Target, a STAS domain-containing protein from Thermomonosporaceae: MGSVTPLILEPLAGRPGLKVAGEINVSNRTAWTGTLEQLARSEPEIHLEMSGLRMVDAGGAAAVAVTAQRLTPRGRVVLHDPPPALCRILDLLWPEAAGIEVTGR

Starting antibody Fv: VH: EVQLVESGGGLVQPGGSLRLSCATSGFKFSDASFSWVRQPPGKALEWLGFIYRKVFLYTTEYSASVKGRFSISRDNSQSILYLQMNTLRAEDSATYYCARRFNPEKEKEYWGQGTSVTVSS VL: DIVMTQSPSSLAVSAGEKVTMSCKSSQSVFLGGMPINLLAWYQQKPGQSPKLLIYWASNRASGVPDRFTGSGSGTDFTLTINGVQAEDLAVYYCKQDHIGQTFGGGTKLELK

Predicted starting complex, target first:
Amino acid sequence: MGSVTPLILEPLAGRPGLKVAGEINVSNRTAWTGTLEQLARSEPEIHLEMSGLRMVDAGGAAAVAVTAQRLTPRGRVVLHDPPPALCRILDLLWPEAAGIEVTGR
Amino acid sequence: EVQLVESGGGLVQPGGSLRLSCATSGFKFSDASFSWVRQPPGKALEWLGFIYRKVFLYTTEYSASVKGRFSISRDNSQSILYLQMNTLRAEDSATYYCARRFNPEKEKEYWGQGTSVTVSS
Amino acid sequence: DIVMTQSPSSLAVSAGEKVTMSCKSSQSVFLGGMPINLLAWYQQKPGQSPKLLIYWASNRASGVPDRFTGSGSGTDFTLTINGVQAEDLAVYYCKQDHIGQTFGGGTKLELK
Repeated sequence: MGSVTPLILEPLAGRPGLKVAGEINVSNRTAWTGTLEQLARSEPEIHLEMSGLRMVDAGGAAAVAVTAQRLTPRGRVVLHDPPPALCRILDLLWPEAAGIEVTGR
Repeated sequence: EVQLVESGGGLVQPGGSLRLSCATSGFKFSDASFSWVRQPPGKALEWLGFIYRKVFLYTTEYSASVKGRFSISRDNSQSILYLQMNTLRAEDSATYYCARRFNPEKEKEYWGQGTSVTVSS
Repeated sequence: DIVMTQSPSSLAVSAGEKVTMSCKSSQSVFLGGMPINLLAWYQQKPGQSPKLLIYWASNRASGVPDRFTGSGSGTDFTLTINGVQAEDLAVYYCKQDHIGQTFGGGTKLELK
């Protein structure tokens, strides 16, 4: 019996963005997408701290890609310590999309 | 015009090493991710590994068949992709291709012409 | 690793005939969260590099004639050539891109 890991989104201190933990899947996609949309309406640069994110599906990755595309060229989404699966999906489906940056820790 | 040109193939003894190059032109190299693929004579294609573009910090992935023996790197200033092959075996004899990752928006994938490697005593 | 199995290994047909070939994966190549199968078809003519024909199971790459169609989902995929032409002499490979990349063994198409 597997446990369901919820999605936890906490505002970052001192800059626009979220600390993201748990899993992004179909059960929380609307909350995930909606939160990113709200941030993108008011913030040109969005920071996602993702060291606690254990799983993300292609729908969760699409929300990142779409948000980044909406912010370009003046803004971007910065991914801090994203899971390798997210990077793989973004490169597979949006190999030339602008507005995404990745940093380690 | 997008071009990928492999070089550095040749005859090498078992246990030896060889570095292949893939010279590129016609696009912004740092924005592209690449695969290496090989094909033994008369046999199927085999993916070897992948190197990500700048956005994903040029990280690499490898197939189980070559992990630990082969490494992929890139010279972003010269727009050259490399495959370092160590501890070569007879079964590594093949034509080696570099390929730029498919772009679904442009519906195109670019491959080099290949370079031949023969591992024989 | 995901194993890709193609059948038949070879076939011979007359020009103008319809050809189908199969590709089966040991695991689903369906990308969760989006309706995308990470399955591609390649054509390789003698002495040439592979050329992408079909991506995401059913989408034709740029410049690929309408006679080439891909279908299938999950683990079972088909490439169909409606009205084979002389320039279609090649080996056809499927490839999954879901977990690493794996090519199938190929199907060689010959004209009678």

The site centres on the target's helical stretch from Cys87 to Leu93 and the following loop, Trp94 to Ala97. It also takes in Ala58 and a strand bearing Ile100 and Val102, so it mixes hydrophobic surface with the charges of Arg88, Asp91 and Glu96.

Binder residues are marked HC (heavy chain) or LC (light chain) and numbered sequentially along each chain; unmarked residues are the target's. All structures and binding effects here are computed, and none is an experimental result. Each step mutates the baseline, the best design so far.

Step 1. What does HC F56V/LC G33I do?

Prediction: It ranks far worse and is dropped. HC Phe56 lies against Cys87, Leu90, Asp91 and Val102, whereas the smaller valine makes no lasting contact. LC Ile33 gains a backbone hydrogen bond with Ala58 and reaches Ala85 and Ile89, but the binder shifts, and HC Ser33 and HC Arg53 lose their bonds to Asp91. Either mutation could be responsible.

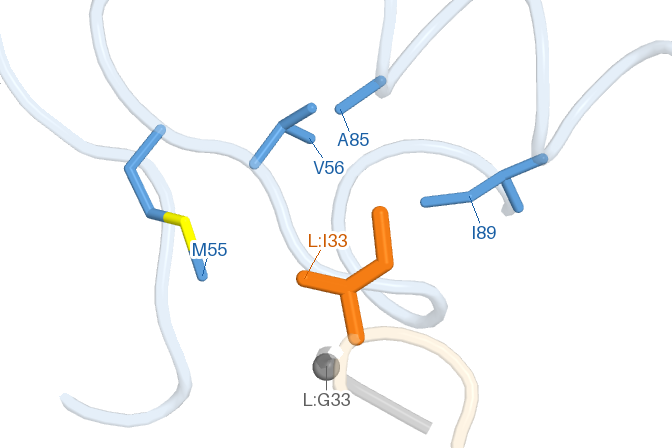
LC G33I near Val56, Ala85 and Ile89, with the old binder overlaid on the new pose (old side chain gray, new orange, target blue). Only one of the repeated predictions is pictured each time, with dashes for its possible hydrogen bonds; only those that persist from model to model count as bonds in the text.

Step 2. How does HC F56L/LC L38K fare?

Prediction: The pair is expected to reduce affinity sharply, so the baseline stays. No reliable complex emerges to explain why. Leucine may fill the aromatic ring's space poorly, and LC Lys38 puts a charge where a leucine grazed hydrophobic Leu92.

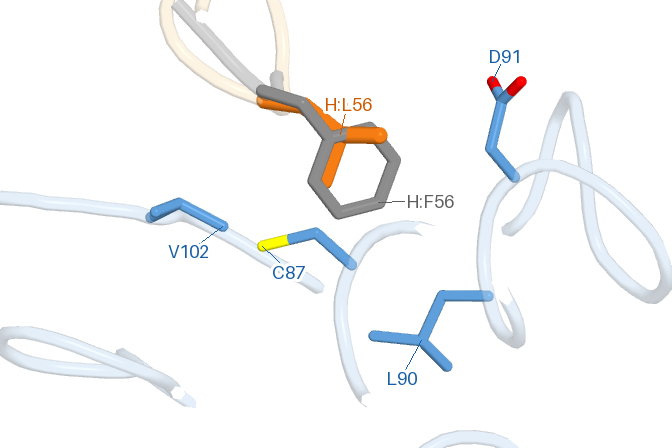
HC F56L beside Cys87, Leu90, Asp91 and Val102.

Step 3. What follows from HC P104I with LC D97E/H98Y/G100R?

Prediction: This variant ranks far worse and is discarded. In the baseline, HC Pro104 rests on Pro95 and all three LC positions hydrogen-bond to Arg88 through their backbones. The new pose is uncertain, though an arginine near Arg88 could be repelled, and removing proline could loosen CDR-H3.

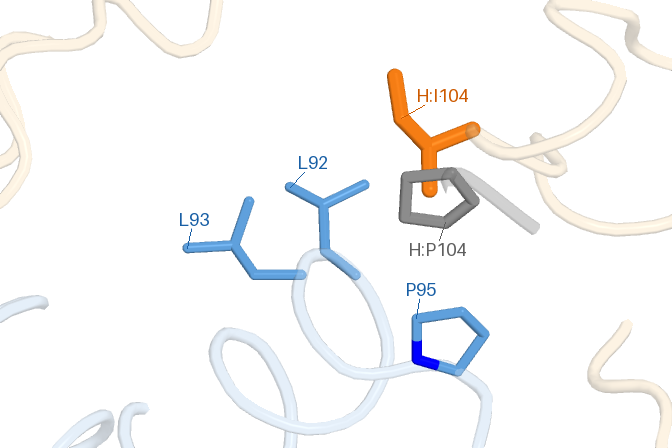
HC P104I with Leu92, Leu93 and Pro95.

Step 4. What about HC N103D/LC M34L?

Prediction: It is expected to enhance affinity and becomes the baseline. LC Leu34 preserves methionine's hydrophobic contact with Ala58, while HC Asp103 gives up asparagine's contacts with Pro95 and Glu96. Elsewhere, HC Val55 meets Ala97, and Arg88 gains a salt bridge to HC Glu61 while losing hydrogen bonds to CDR-L3. These mixed changes do not clearly explain the gain.

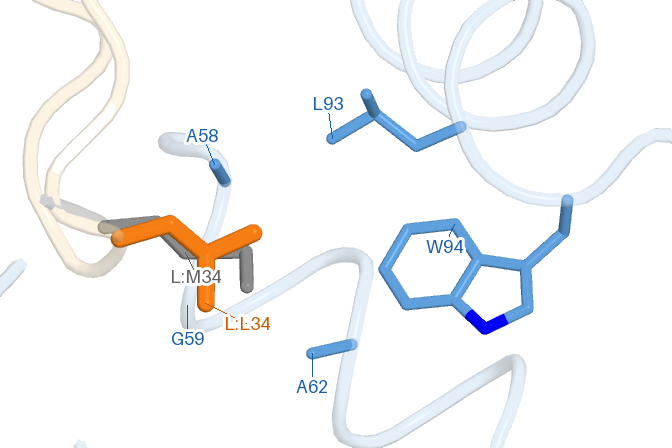
LC M34L among Ala58, Gly59, Leu93 and Trp94.

Step 5. What is the effect of LC G32P/I36T?

Prediction: A large loss of affinity is expected, and neither mutation is kept. The backbone of LC Gly32 hydrogen-bonds with Ala58 and Gly59; proline, rigid and lacking an amide hydrogen, only brushes them. The smaller, more polar LC Thr36 loses isoleucine's contact with Leu93. Both losses may contribute.

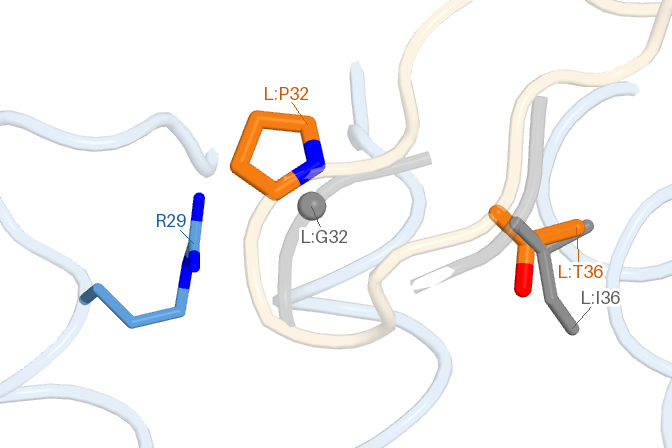
LC G32P/I36T with Arg29, the old binder overlaid on the new pose.

Step 6. How does HC S33H with LC L31W/G32K/H98R compare?

Prediction: It ranks far below the baseline and is set aside, with no dependable pose. Crowding is plausible, since larger residues replace HC Ser33, which bonds to Asp91, and LC Leu31 and LC Gly32, which sit against Ala58. LC Arg98 also adds positive charge near Arg88.

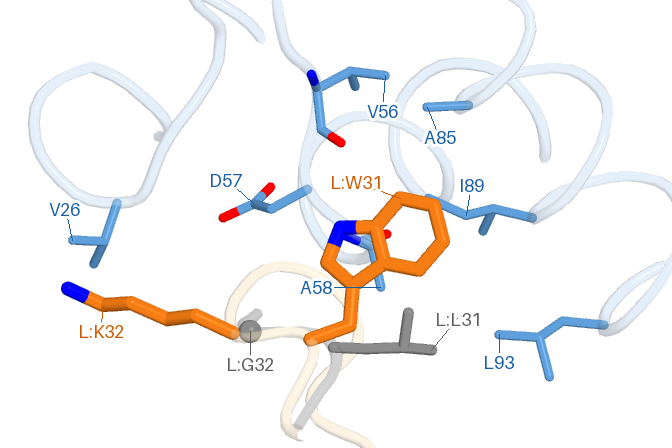
LC L31W/G32K overlaid on the earlier pose, with Asp57, Ala58, Ile89 and Leu93.

Step 7. What happens with HC F56W/L57M and LC L31Y/L34F?

Prediction: Together they are expected to reduce affinity greatly, leaving the baseline unchanged. The old HC residues cover the helix and the strand at Val102, and both LC leucines touch Ala58. Bulkier or longer replacements may not fit there, but the modelled complex is too uncertain to tell.

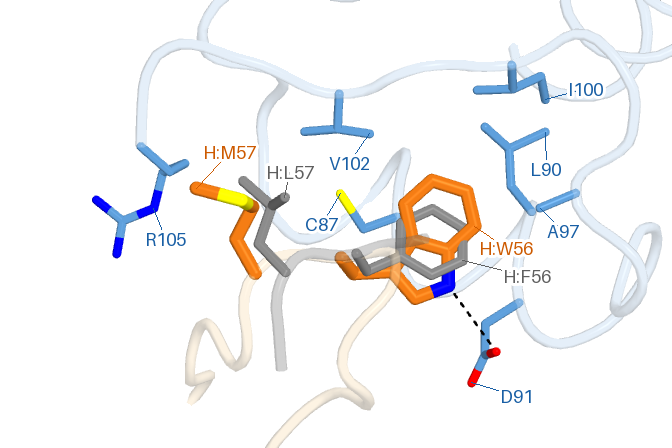
HC F56W/L57M near Cys87, Leu90, Asp91 and Val102.

Step 8. Where does LC G32E/I99K rank?

Prediction: It ranks about level with the baseline, which stays. LC Glu32 keeps the backbone bond with Ala58, loses the one with Gly59 and approaches the like-charged Asp57. LC Lys99 just reaches Arg88, where isoleucine had no steady contact, and LC Asp97 gains a salt bridge and a backbone bond to that arginine. Gains and costs may cancel.

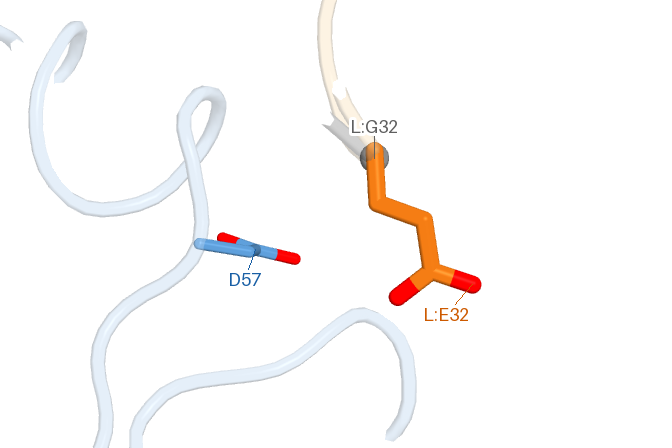
LC G32E beside Asp57.

Step 9. What comes of HC L57H with LC G32E/A61I/I99K?

Prediction: This ranks better, and all four mutations carry forward. HC Leu57 lay against Val102 and Thr103; histidine still touches Val102 and adds a hydrogen bond to its backbone. LC position 61 makes no steady contact before or after, while HC Arg100 gains a salt bridge with Glu96. Since LC G32E/I99K was neutral, the histidine is a plausible contributor, though it is not tested alone.

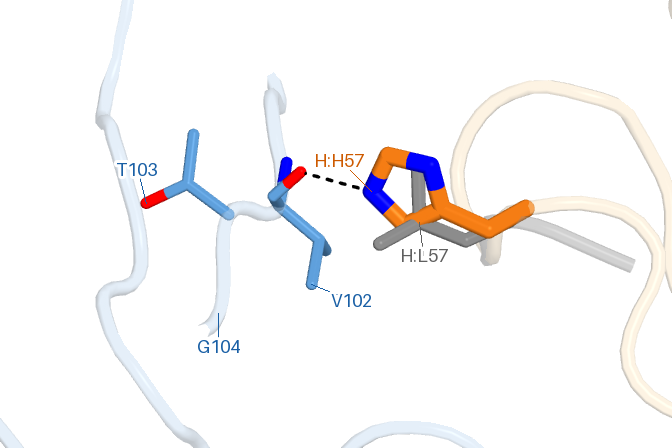
HC L57H alongside Val102, Thr103 and Gly104.

Step 10. What does LC F30L/H98Y do?

Prediction: Expected affinity is essentially unchanged, and the pair is not adopted. LC position 30 has no stable target contact with either side chain. LC Tyr98 keeps histidine's backbone bond to Arg88, an interaction that need not depend on the side chain.

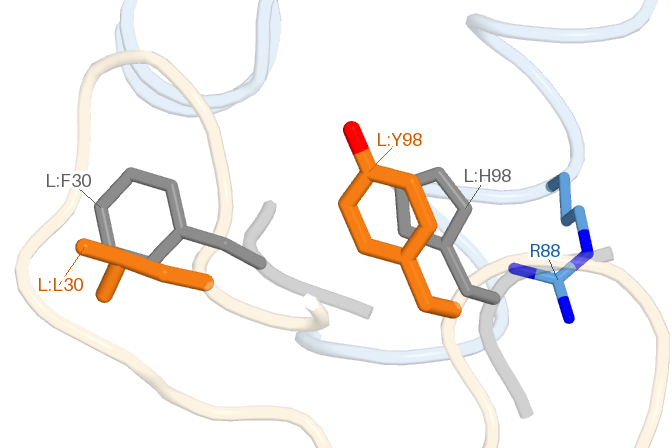
LC F30L/H98Y with Arg88.

Step 11. How does HC R53F with LC L31Y/L34F/L38G fare?

Prediction: It ranks far worse and is not retained. HC Arg53 forms a salt bridge with Asp91 and hydrogen-bonds to the backbone of Trp94 and Pro95, which a phenyl ring cannot do. The LC mutations add bulk near Ala58 and remove a side chain near Leu92. Without a trustworthy pose, the cause remains open.

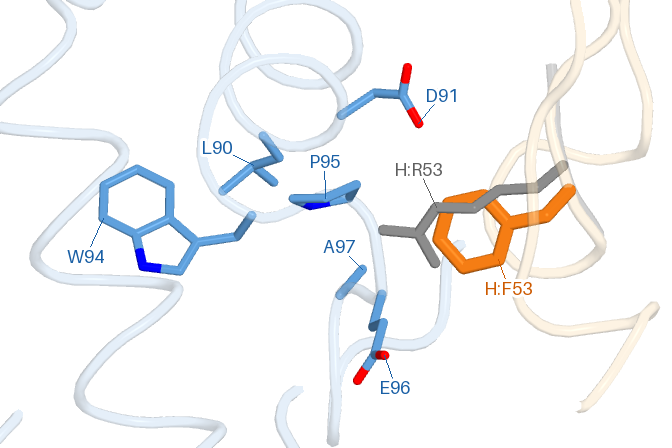
HC R53F near Asp91, Trp94, Pro95 and Glu96.

Step 12. What about HC Y52F/R101E?

Prediction: These mutations are expected to reduce affinity steeply, so the baseline stands. HC Phe52 keeps tyrosine's contacts with Arg88 and Asp91 and adds Cys87. HC Glu101 loses arginine's salt bridge with Asp91 and its contact with Leu92. Reversing a charge beside an acidic residue seems the likelier cause, although the two mutations are not separated.

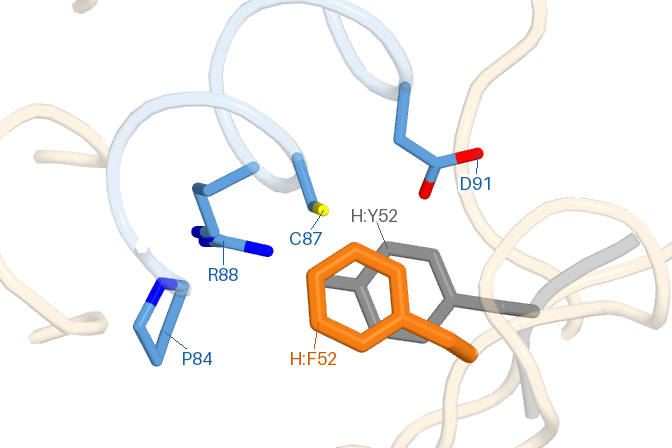
HC Y52F with Pro84, Cys87, Arg88 and Asp91.

Step 13. Where does HC S33Y/Y52L/H57Y with LC G100W rank?

Prediction: Far below the baseline, so it is dropped. The old residues engage Asp91, Arg88 and Val102, but the variant cannot be placed reliably. Large rings in place of serine and glycine may clash, and histidine's bond to the strand may be lost.

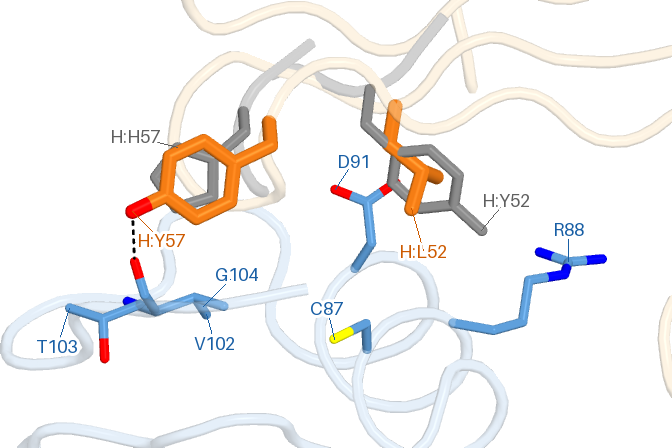
HC Y52L/H57Y near Arg88, Asp91 and Val102.

Step 14. What follows from HC H57V/F102Y/P104I with LC G33E?

Prediction: The set ranks much worse and is left behind. HC Val57 touches Val102 but cannot supply histidine's hydrogen bond. HC Ile104 loses proline's contacts with Leu93 and Pro95, and HC Tyr102 loses phenylalanine's light touch on Leu92 and Pro95. LC Glu33, like glycine, only skims Asp57 and Ala58. Several losses probably add up.

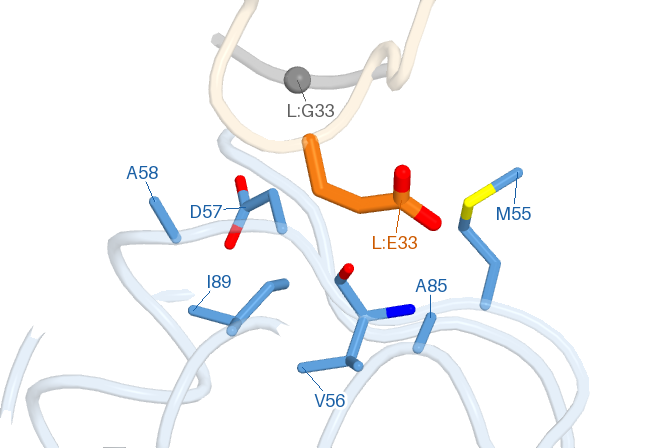
LC G33E near Val56, Asp57 and Ala58, the old binder overlaid on the new pose.

Step 15. What is the effect of HC V55L/LC G33D?

Prediction: It is expected to reduce affinity heavily and is not kept. HC Leu55 extends valine's contact with Ile100 to Glu101 and Val102, but LC Asp33 loses glycine's faint contacts, perhaps repelled by Asp57. As in step 1, HC Ser33 and HC Arg53 lose their bonds to Asp91, which may outweigh the added packing.

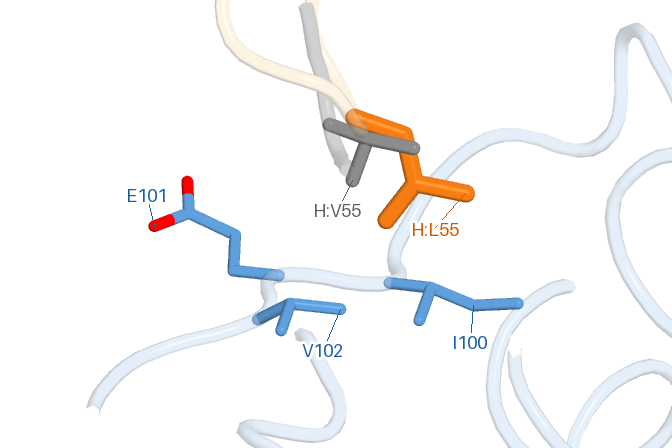
HC V55L beside Ile100, Glu101 and Val102.

Step 16. How does HC F29M/Y58E with LC D97L/H98Y compare?

Prediction: It ranks better and becomes the baseline. LC Leu97 gives up aspartate's salt bridge with Arg88 but still touches Leu92, and both LC positions keep their backbone bonds to Arg88. Neither HC position has steady target contact before or after. LC Leu38 now settles against Leu92, and HC Arg101 against Pro95. A more hydrophobic setting for Leu92 may help, but no single mutation can be credited.

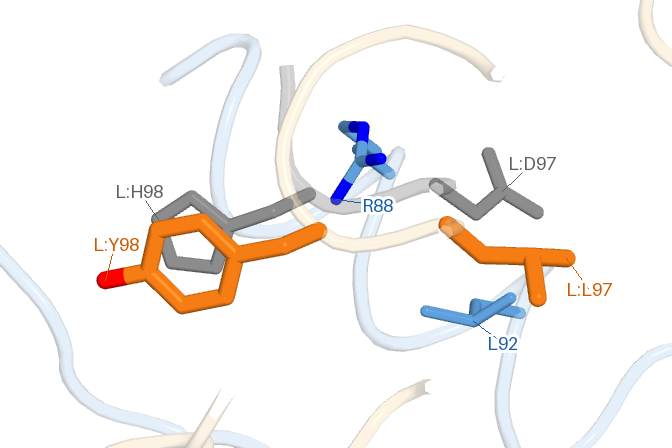
LC D97L/H98Y with Arg88 and Leu92.

The best design overall combines steps 4, 9 and 16 and ranks far better than the start. It carries HC F29M/L57H/Y58E/N103D and LC G32E/M34L/A61I/D97L/H98Y/I99K.

Final sequence: VH: EVQLVESGGGLVQPGGSLRLSCATSGFKMSDASFSWVRQPPGKALEWLGFIYRKVFHETTEYSASVKGRFSISRDNSQSILYLQMNTLRAEDSATYYCARRFDPEKEKEYWGQGTSVTVSS VL: DIVMTQSPSSLAVSAGEKVTMSCKSSQSVFLEGLPINLLAWYQQKPGQSPKLLIYWASNRISGVPDRFTGSGSGTDFTLTINGVQAEDLAVYYCKQLYKGQTFGGGTKLELK

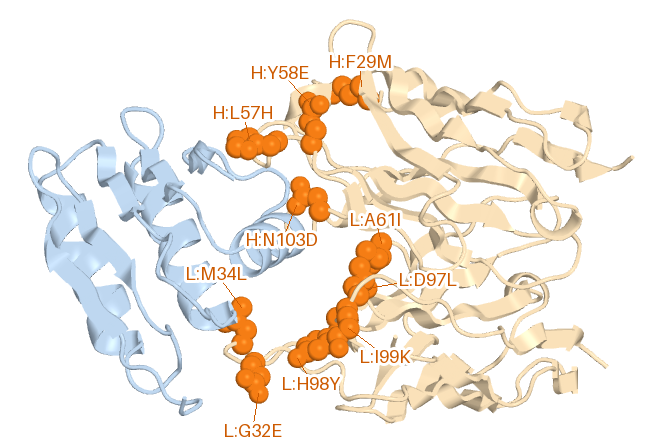
The final complex, with the target pale blue, the binder pale orange and the mutated side chains as orange spheres.

The predictions favor a binder that meets Asp91 with a small hydrogen-bonding residue, HC Ser33, and two positive ones, HC Arg53 and HC Arg101, while HC Arg100 and HC Lys106 pair with Glu96. They favor aromatic HC Tyr52 and HC Phe56 against the helix, HC Pro104 against Pro95, and a residue such as HC His57 that can both touch Val102 and bond to its backbone.

On the light chain, the preferred design places aliphatic side chains at positions 31, 34, 36, 38 and 97, together with LC Trp56, over Ala58, Leu92 and Leu93. Backbone bonds from LC position 32 to Ala58, and from LC positions 97 and 98 to Arg88, survive some side-chain changes.

Because mutations always come in groups, the cautions are inferences. The predictions argue against disturbing the partners of Asp91, replacing HC Phe56 or LC Gly33, putting proline at LC position 32, or bringing large aromatic rings up against Ala58.